# Shaping a minibinder against a bacterial HEPN domain protein

The target is a bacterial Apea-like HEPN domain-containing protein, possibly just one domain of it: MEKTWASGALELLKHADEHINKEQAFDKRIAFISIDNSVETAIRTFIFMPSSLSKVNFSFKEKDEIGNSFPKMVNLLSEKTSDKIPGIEFSDIEFYHRLRNQLYHDGTGLSVDKNHLEAYRTIGELLLKKLFKIEFNLIILLKTSHFLI

The starting binder has 72 residues: GEEALFRRVMADRRLKELRAKFTDAEIRSLVRLVASPSFDIDAWFDKNLDSPDVSEDTLELVFDIYLHKVMQ

This is the structural model for those sequences.
Amino acid sequence: MEKTWASGALELLKHADEHINKEQAFDKRIAFISIDNSVETAIRTFIFMPSSLSKVNFSFKEKDEIGNSFPKMVNLLSEKTSDKIPGIEFSDIEFYHRLRNQLYHDGTGLSVDKNHLEAYRTIGELLLKKLFKIEFNLIILLKTSHFLI
Amino acid sequence: GEEALFRRVMADRRLKELRAKFTDAEIRSLVRLVASPSFDIDAWFDKNLDSPDVSEDTLELVFDIYLHKVMQ
């Protein structure tokens, strides 16, 4: 059973999963934005987590300095945890967030590359697993890959 | 303030099942604790994480209240 402090990020990722396999560009855009919202929520929650739970110490100054800046949050997490979360390229998170900003401000012309969508979804899942010990079941993976795997 | 924080905690639908394990008076006491300008989440958890007198539900609620305090 996941903790309530992780439920917001988890709900956003599950919301993305409701759209990720639909063929319409609109659904892929919704999924991508929801993945990005999940990633941001997860990172911010972890940064503010008590050090006795996260095992990472973020000072008051560091927490104050990130404000509402996604790049500053990602950089701070990267500096403090790169040895603890192998398999996550934080520059990829920065890239996907910039892509989300383009989608958010351009309502008509951009489609989400399926490979980017799948890669960002994988990053979101890995973040929740590594930061909050959330276990994802095989049924979710089958839905994203088609039911015959 | 304290009252605004309490209202945000009571309005958060994700906390409904957790809140049901406490009386309103207990929740207000935890909100008052966290709302204090001197409240230090790290120090509080260092002291209470392994205490037999503090339930896991209390630890969870305190951090959720703290998140409401520090996130706008």
């Amino acid at each position: 059973m996941e903790k309530t402090w992780a439920s917001g990020a988890l709900e956003l990722l599950k919301h993305a999963d409701e759209h990720i396999n639909k063929e319409q560009a609109f659904d892929k855009r919704i999924a991508f934005i929801s993945i990005d919202n999940s990633v941001e929520t997860a990172i911010r929650t972890f940064i503010f987590m008590p050090s006795s739970l996260s095992k990472v110490n973020f000072s008051f100054k560091e927490k104050d300095e990130i404000g509402n800046s996604f790049p500053k949050m990602v950089n701070l997490l990267s500096e403090k945890t790169s040895d603890k979360i192998p398999g996550i390229e934080f520059s990829d998170i920065e890239f996907y967030h910039r892509l989300r900003n383009q989608l958010y401000h351009d309502g008509t012309g951009l489609s989400v590359d399926k490979n980017h969508l799948e890669a960002y979804r994988t990053i979101g899942e890995l973040l929740l697993k590594k930061l909050f010990k959330i276990e994802f079941n095989l049924i979710i993976l089958l839905k994203t890959s088609h039911f015959l795997i | 303030g304290e009252e605004a924080l309490f209202r945000r905690v009571m309005a958060d639908r994700r906390l409904k099942e957790l809140r049901a394990k406490f009386t309103d008076a207990e929740i207000r006491s935890l909100v008052r604790l966290v709302a204090s300008p001197s409240f230090d989440i790290d120090a509080w958890f260092d002291k209470n994480l392994d205490s037999p007198d503090v339930s896991e539900d209390t630890l969870e609620l305190v951090f959720d209240i703290y998140l409401h305090k520090v996130m706008q």

The site includes the target's N-terminal stretch, with K3, T4, W5 and E11, and a patch running from R44 to L53, where F48, M49, P50 and L53 offer nonpolar surface. The binder meets it with helices 2, 4 and 5.

Every structure and effect on binding here comes from computation, not experiment. Each round makes substitutions in the best design so far, called the reference.

## Helices 4 and 5 across the site

Round 1 changes F to V at position 45, D to N at 64, Y to T at 66 and M to I at 71: predicted binding deteriorates sharply versus the starting design. In that design, the binder's F45 rests on target P50 and L53, D64 hydrogen-bonds to T4 and W5, Y66 lies against F48, and M71 meets R44. The variant cannot be placed reliably, perhaps because smaller side chains replace the rings covering the nonpolar patch.

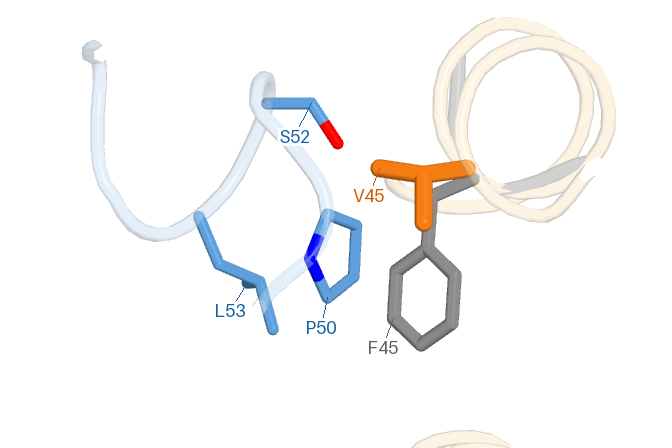
F to V at position 45, overlaid on the reference pose, with the old side chain gray, the new one orange, and target P50, S52 and L53 blue. In every panel, a dashed line is a polar contact in that particular model; the text counts only contacts that most of the models share.

Round 2 swaps E to L at position 60 and F to M at 63, and predicted affinity sinks far below the reference. Leucine still touches target K3 and W5 but cannot make glutamate's hydrogen bonds to T4. Methionine keeps target W5 and P50 while losing T45, F48 and M49, which the ring reached. Either loss could matter.

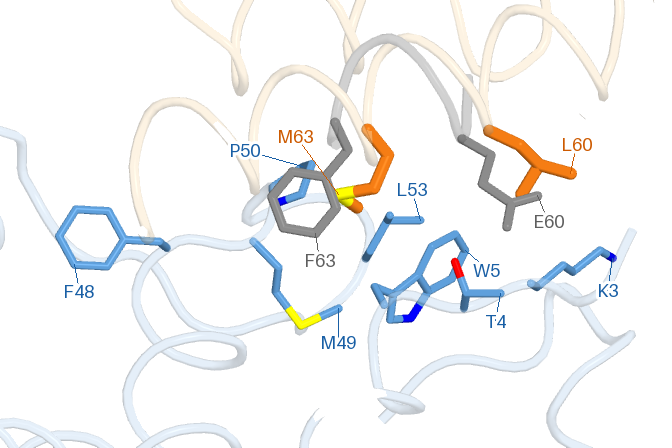
F to M at position 63 and E to L at 60, with target K3, T4, W5 and P50.

In round 3, after D to N at position 40, I to Y at 41, D to L at 42 and M to I at 71, modelled binding weakens greatly. No dependable pose emerges. In the reference, the binder's I41 sits on target P50 and D42 hydrogen-bonds to the backbone of S51, a bond that a leucine side chain cannot supply.

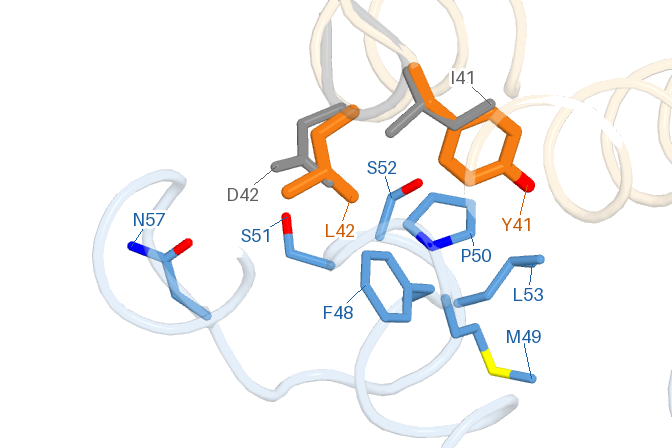
D to L at position 42 and I to Y at 41, overlaid on the reference pose near target P50 and S51.

Round 4 brings E to H at position 60 and M to F at 71, a pair that benefits predicted binding. Histidine gives up the hydrogen bonds to target T4 but stays against K3, T4 and W5, while phenylalanine reaches target F48 as well as R44. Elsewhere, the binder's R14 gains a salt bridge to target E11, F45 reaches W5, and Y66 bonds to the F48 backbone, although L15 and L18 leave T4 and F63 leaves F48. Wider nonpolar coverage from position 71 may help, but neither substitution is tested alone. Both carry forward into the new reference.

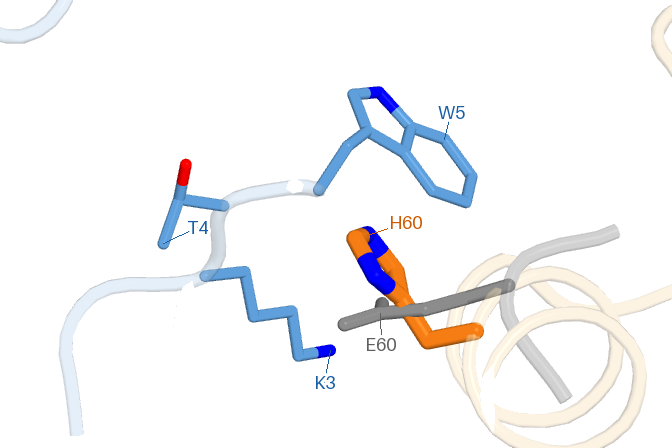
E to H at position 60, beside target K3, T4 and W5.

Round 5 makes I to L at position 41, D to N at 46, Y to D at 66 and V to T at 70. According to the prediction, this variant binds far worse than the reference. Its placement is uncertain, but the binder's Y66 and V70 normally lean on target F48, and an aromatic ring is probably a poor partner for their more polar replacements.

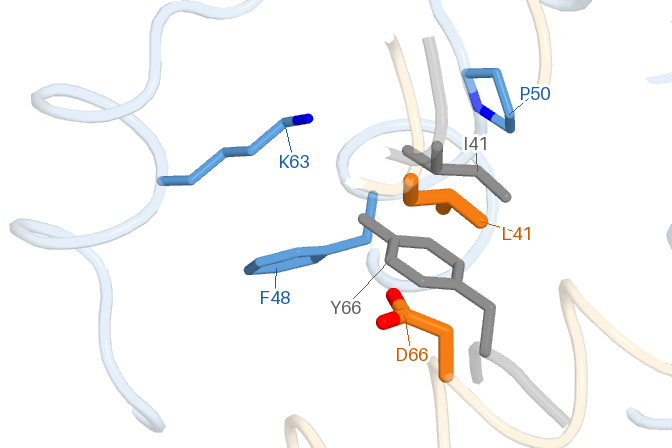
I to L at position 41 and Y to D at 66, with target F48, P50 and K63.

If the binder takes on round 6's R to P at position 14, D to Y at 42, L to K at 49 and F to Q at 71, its engagement is expected to be severely impaired. The model settles on no clear arrangement. Proline removes a salt bridge to target E11 and may distort helix 2, while lysine and glutamine replace nonpolar contacts with target L53 and F48.

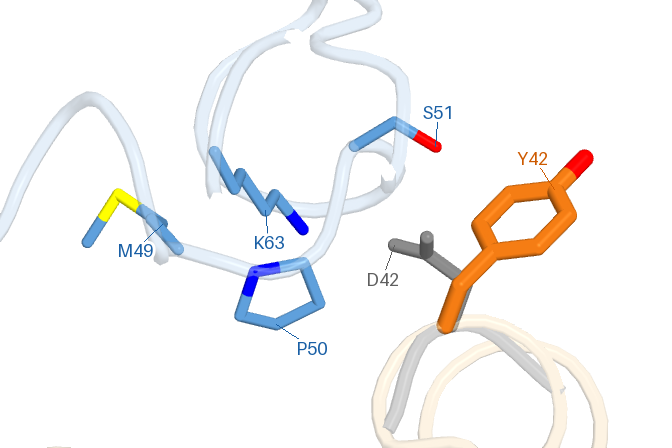
D to Y at position 42, overlaid on the reference pose near target P50, S51 and K63.

## Around the target's K3 and W5

Round 7 changes H to R at position 60 and Y to G at 66: computed binding falls steeply. The reference lays H60 against target K3, T4 and W5, and Y66 against F48. The variant's contacts are unresolved, but arginine may be repelled by target K3, and glycine both removes a ring and tends to loosen helices.

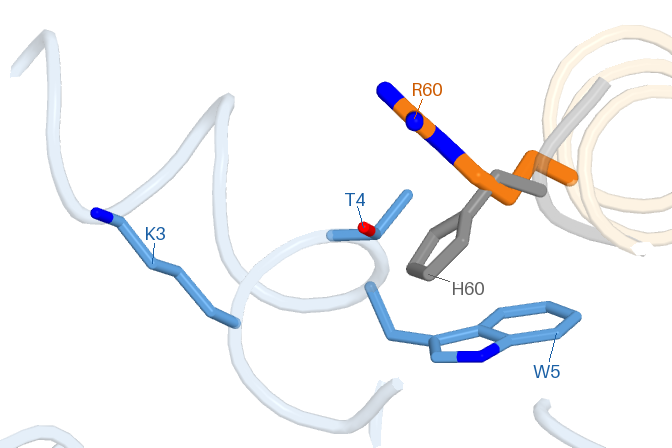
H to R at position 60, beside target K3, T4 and W5.

Round 8 combines E to A at position 17, H to G at 60, F to Y at 63 and L to H at 67, and predicted affinity lands far below the reference. The binder's E17 and L67 only graze the target beforehand, whereas H60 and F63 both press on target W5. Losing the histidine at 60 is a plausible cause, though there is no trustworthy pose to check.

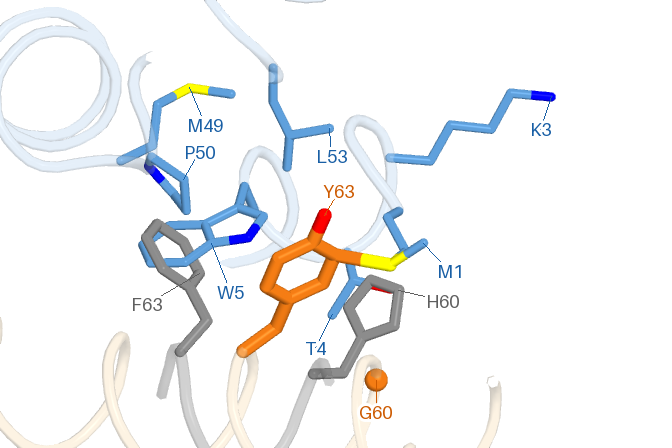
F to Y at position 63 and H to G at 60, with target K3, T4, W5 and P50.

In round 9, after I to V at position 41, E to D at 56, F to Y at 63 and F to L at 71, modelled binding improves. The binder's D56 forms a salt bridge with target K3, where glutamate had no lasting contact. Tyrosine keeps target W5, M49 and P50, trades T45 for L53, and adds a hydrogen bond to the W5 backbone. The binder's V41 and L71 retain their predecessors' partners, while F45 loses touch with W5.

The new polar contacts may explain the gain, but the credit cannot be divided, and round 8 shows that tyrosine at 63 does not guarantee one. All four substitutions join the reference.

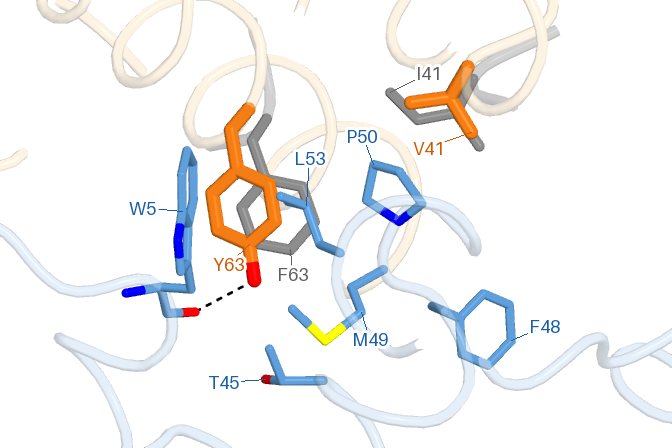
F to Y at position 63 and I to V at 41, with target W5, M49, P50 and L53.

## The L53 patch and the E11 edge

Round 10 tries R to G at position 13 and F to W at 45, which is very harmful to predicted binding. Glycine cannot keep arginine's salt bridge to target E11, and tryptophan may be too bulky for phenylalanine's place on target P50 and L53. With no reliable pose, both explanations remain open.

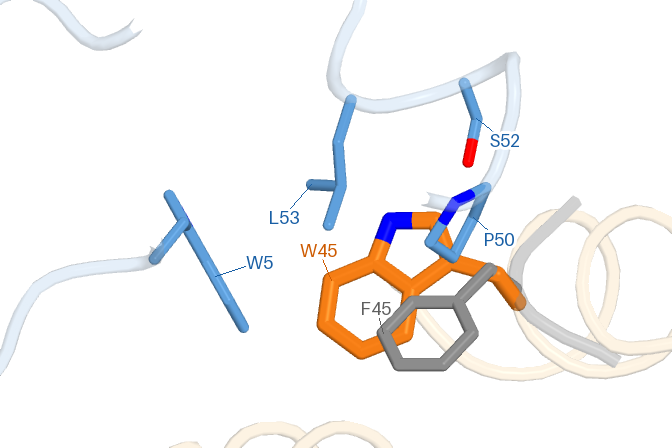
F to W at position 45, overlaid on the reference pose near target W5, P50 and L53.

Round 11 makes F to H at position 45, L to T at 49, L to V at 59 and Y to L at 63, and the variant is predicted to bind far worse. Histidine keeps target P50 and L53 and adds a hydrogen bond to S52, but threonine lets go of L53, and leucine at 63 retains only packing against W5. The binder shifts, gaining contacts that include a salt bridge from D42 to target K63 while losing the one from D56 to K3. The new contacts apparently cannot make up for those lost.

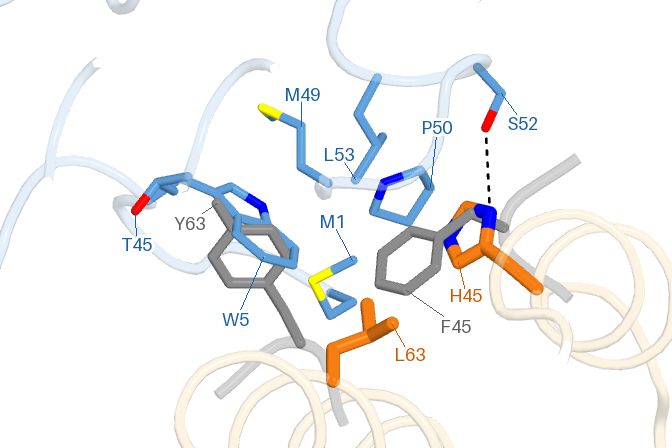
Y to L at position 63 and F to H at 45, with target W5, P50, S52 and L53.

With round 12's R to N at position 14 and L to D at 67, engagement is expected to suffer badly. In the reference, R14 lies on target G8 and pairs with E11, while L67 touches T45. The variant has no well-defined placement, possibly because it gives up that charge pair and puts an acid where it could be partly buried.

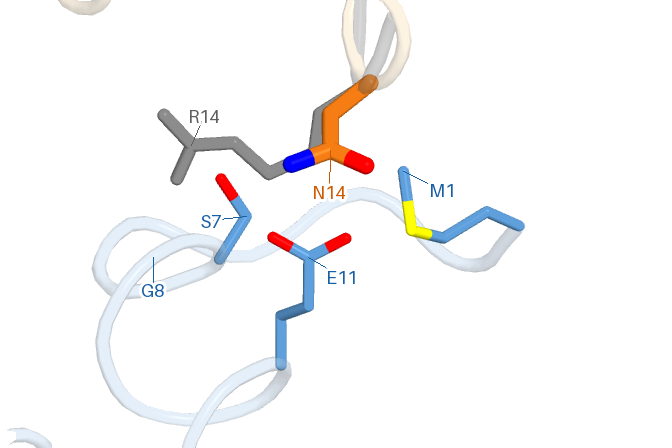
R to N at position 14, overlaid on the reference pose near target G8 and E11.

Round 13 changes D to E at position 42 and L to F at 49: predicted binding deteriorates sharply. Both substitutions keep the general chemistry but add size, and the pose becomes uncertain. The bond from D42 to the target's S51 backbone, or the fit of L49 against target L53, may depend on precise geometry.

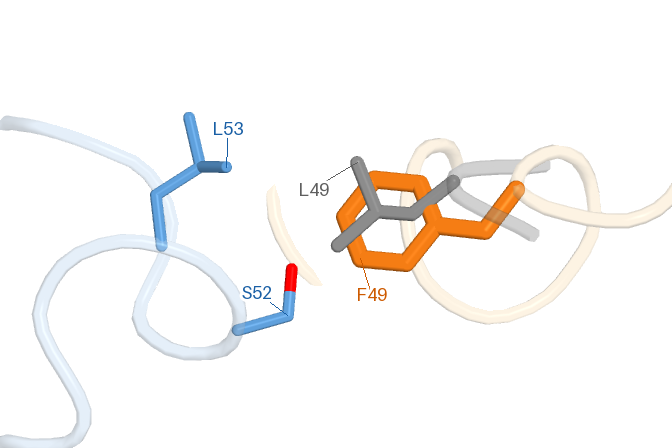
L to F at position 49, overlaid on the reference pose near target S52 and L53.

## The two ends of helix 5

Round 14 swaps E to A at position 17, L to V at 49, D to I at 56 and Y to R at 66, and computed affinity drops far below the reference. The original residues contact target M1, L53, K3 and F48, respectively. The new contacts cannot be read, but isoleucine has no charge to offer K3, and valine may fall short of L53.

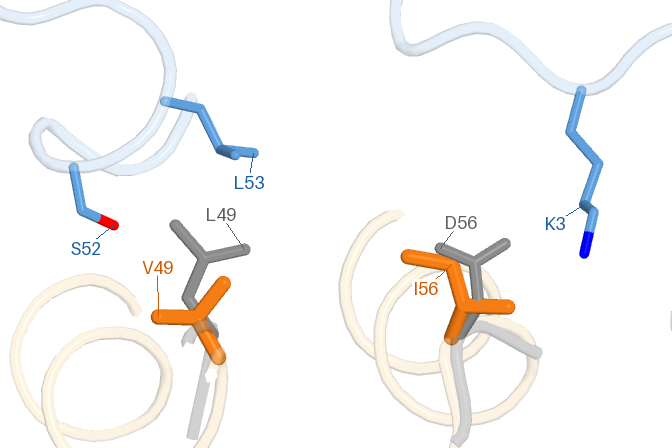
D to I at position 56 and L to V at 49, overlaid on the reference pose near target K3, S52 and L53.

In round 15, after E to N at position 17, D to E at 64, Y to P at 66 and L to R at 71, modelled binding is much weaker. No convincing complex forms in the model. Proline removes tyrosine's bond to the target's F48 backbone and may kink helix 5, while arginine brings positive charge to where leucine met target R44.

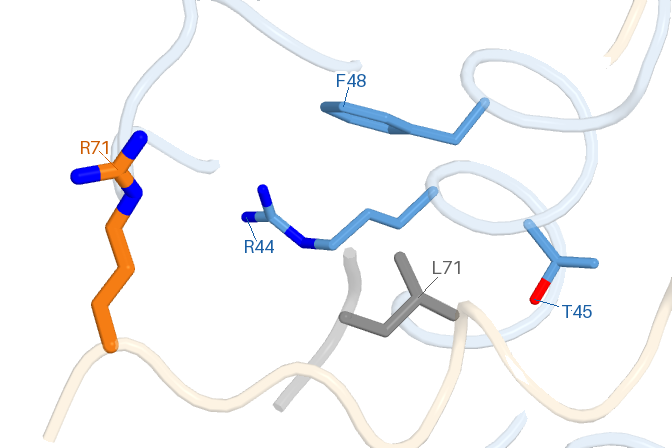
L to R at position 71, overlaid on the reference pose near target R44, T45 and F48.

## Helix 2 and the centre of the site

Round 16 introduces R to F at position 14, V to S at 41, L to T at 49 and L to I at 59, at a heavy cost to predicted binding. The pose is unresolved. Phenylalanine cannot form a salt bridge with target E11, and serine and threonine probably cover target P50 and L53 less well than valine and leucine.

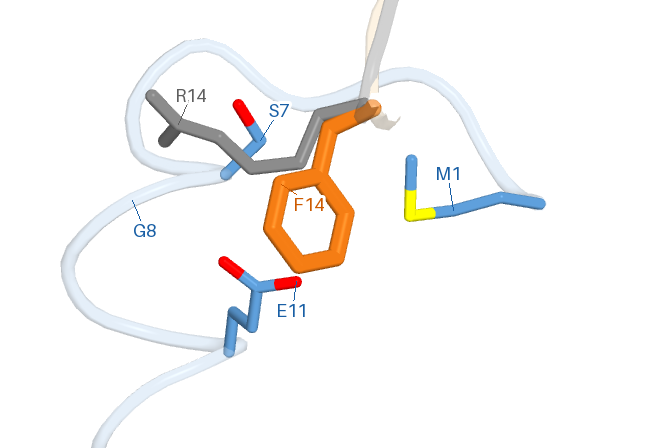
R to F at position 14, overlaid on the reference pose near target G8 and E11.

Round 17 makes R to Y at position 14, D to Q at 42, Y to H at 63 and L to Q at 71, and the prediction is for far worse binding. The variant cannot be positioned with confidence. It lacks R14's charge opposite target E11, and histidine may be too small and polar to span target W5, M49, P50 and L53 as tyrosine does.

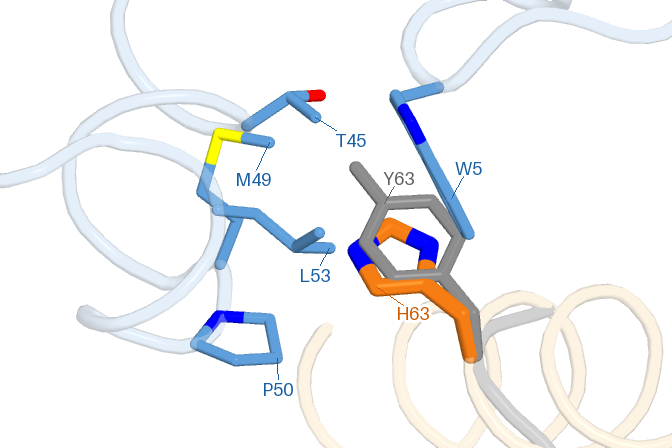
Y to H at position 63, overlaid on the reference pose near target W5, M49, P50 and L53.

If the binder adopts round 18's D to N at position 46, L to W at 49, Y to N at 63 and D to Q at 64, its engagement is expected to be greatly impaired. The reference's D46 and D64 only brush target S52 and S7. Suspicion therefore falls on the missing ring at 63 and the added bulk beside target L53, although no firm pose confirms it.

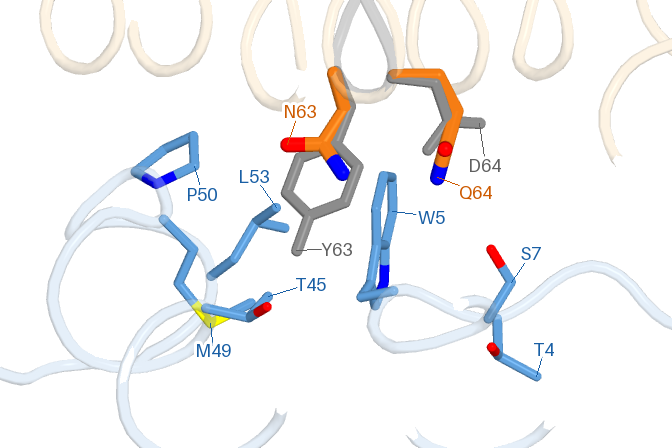
Y to N at position 63 and D to Q at 64, overlaid on the reference pose near target W5, S7 and P50.

Round 19 changes R to P at position 13, R to S at 14, D to E at 46 and H to N at 60: predicted binding falls far below the reference. The placement is again uncertain. Removing the arginines that pair with target E11 is a likely contributor, as is losing the ring against target K3 and W5.

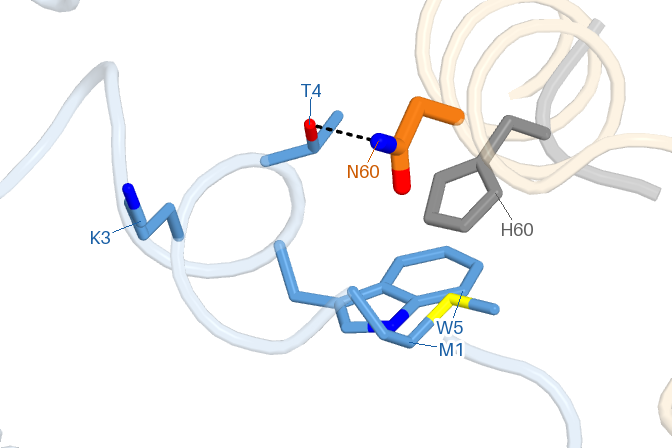
H to N at position 60, beside target M1, K3, T4 and W5.

## The whole interface

The best design is the one from round 9, predicted to bind far better than the start. It carries I to V at position 41, E to D at 56, E to H at 60, F to Y at 63 and M to L at 71.

Its sequence is: GEEALFRRVMADRRLKELRAKFTDAEIRSLVRLVASPSFDVDAWFDKNLDSPDVSDDTLHLVYDIYLHKVLQ

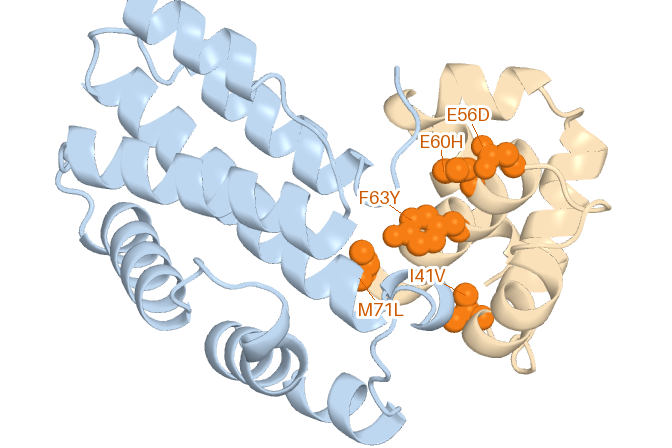
The final complex, with the target pale blue, the binder pale orange, and side chains that differ from the start as orange spheres.

Every round changes several residues, so preferences at single positions are inferences. At the centre, the predictions favor a large aromatic residue at binder position 63, where tyrosine spans target W5, M49, P50 and L53 and bonds to the W5 backbone. Around it, they favor fitted nonpolar side chains: the binder's V41, F45 and L49 over target P50 and L53, and its L67, V70 and L71 along target R44, T45 and F48.

At the rim, the favored design pairs R13 and R14 with target E11, and D56 and D57 with target K3. Its H60 rests against target K3 and W5, while D42 and Y66 hydrogen-bond to the target backbone at S51 and F48. The predictions disfavor combinations that strip away these charge pairs, put polar or oversized side chains on the nonpolar patch, or introduce proline or glycine into the contacting helices.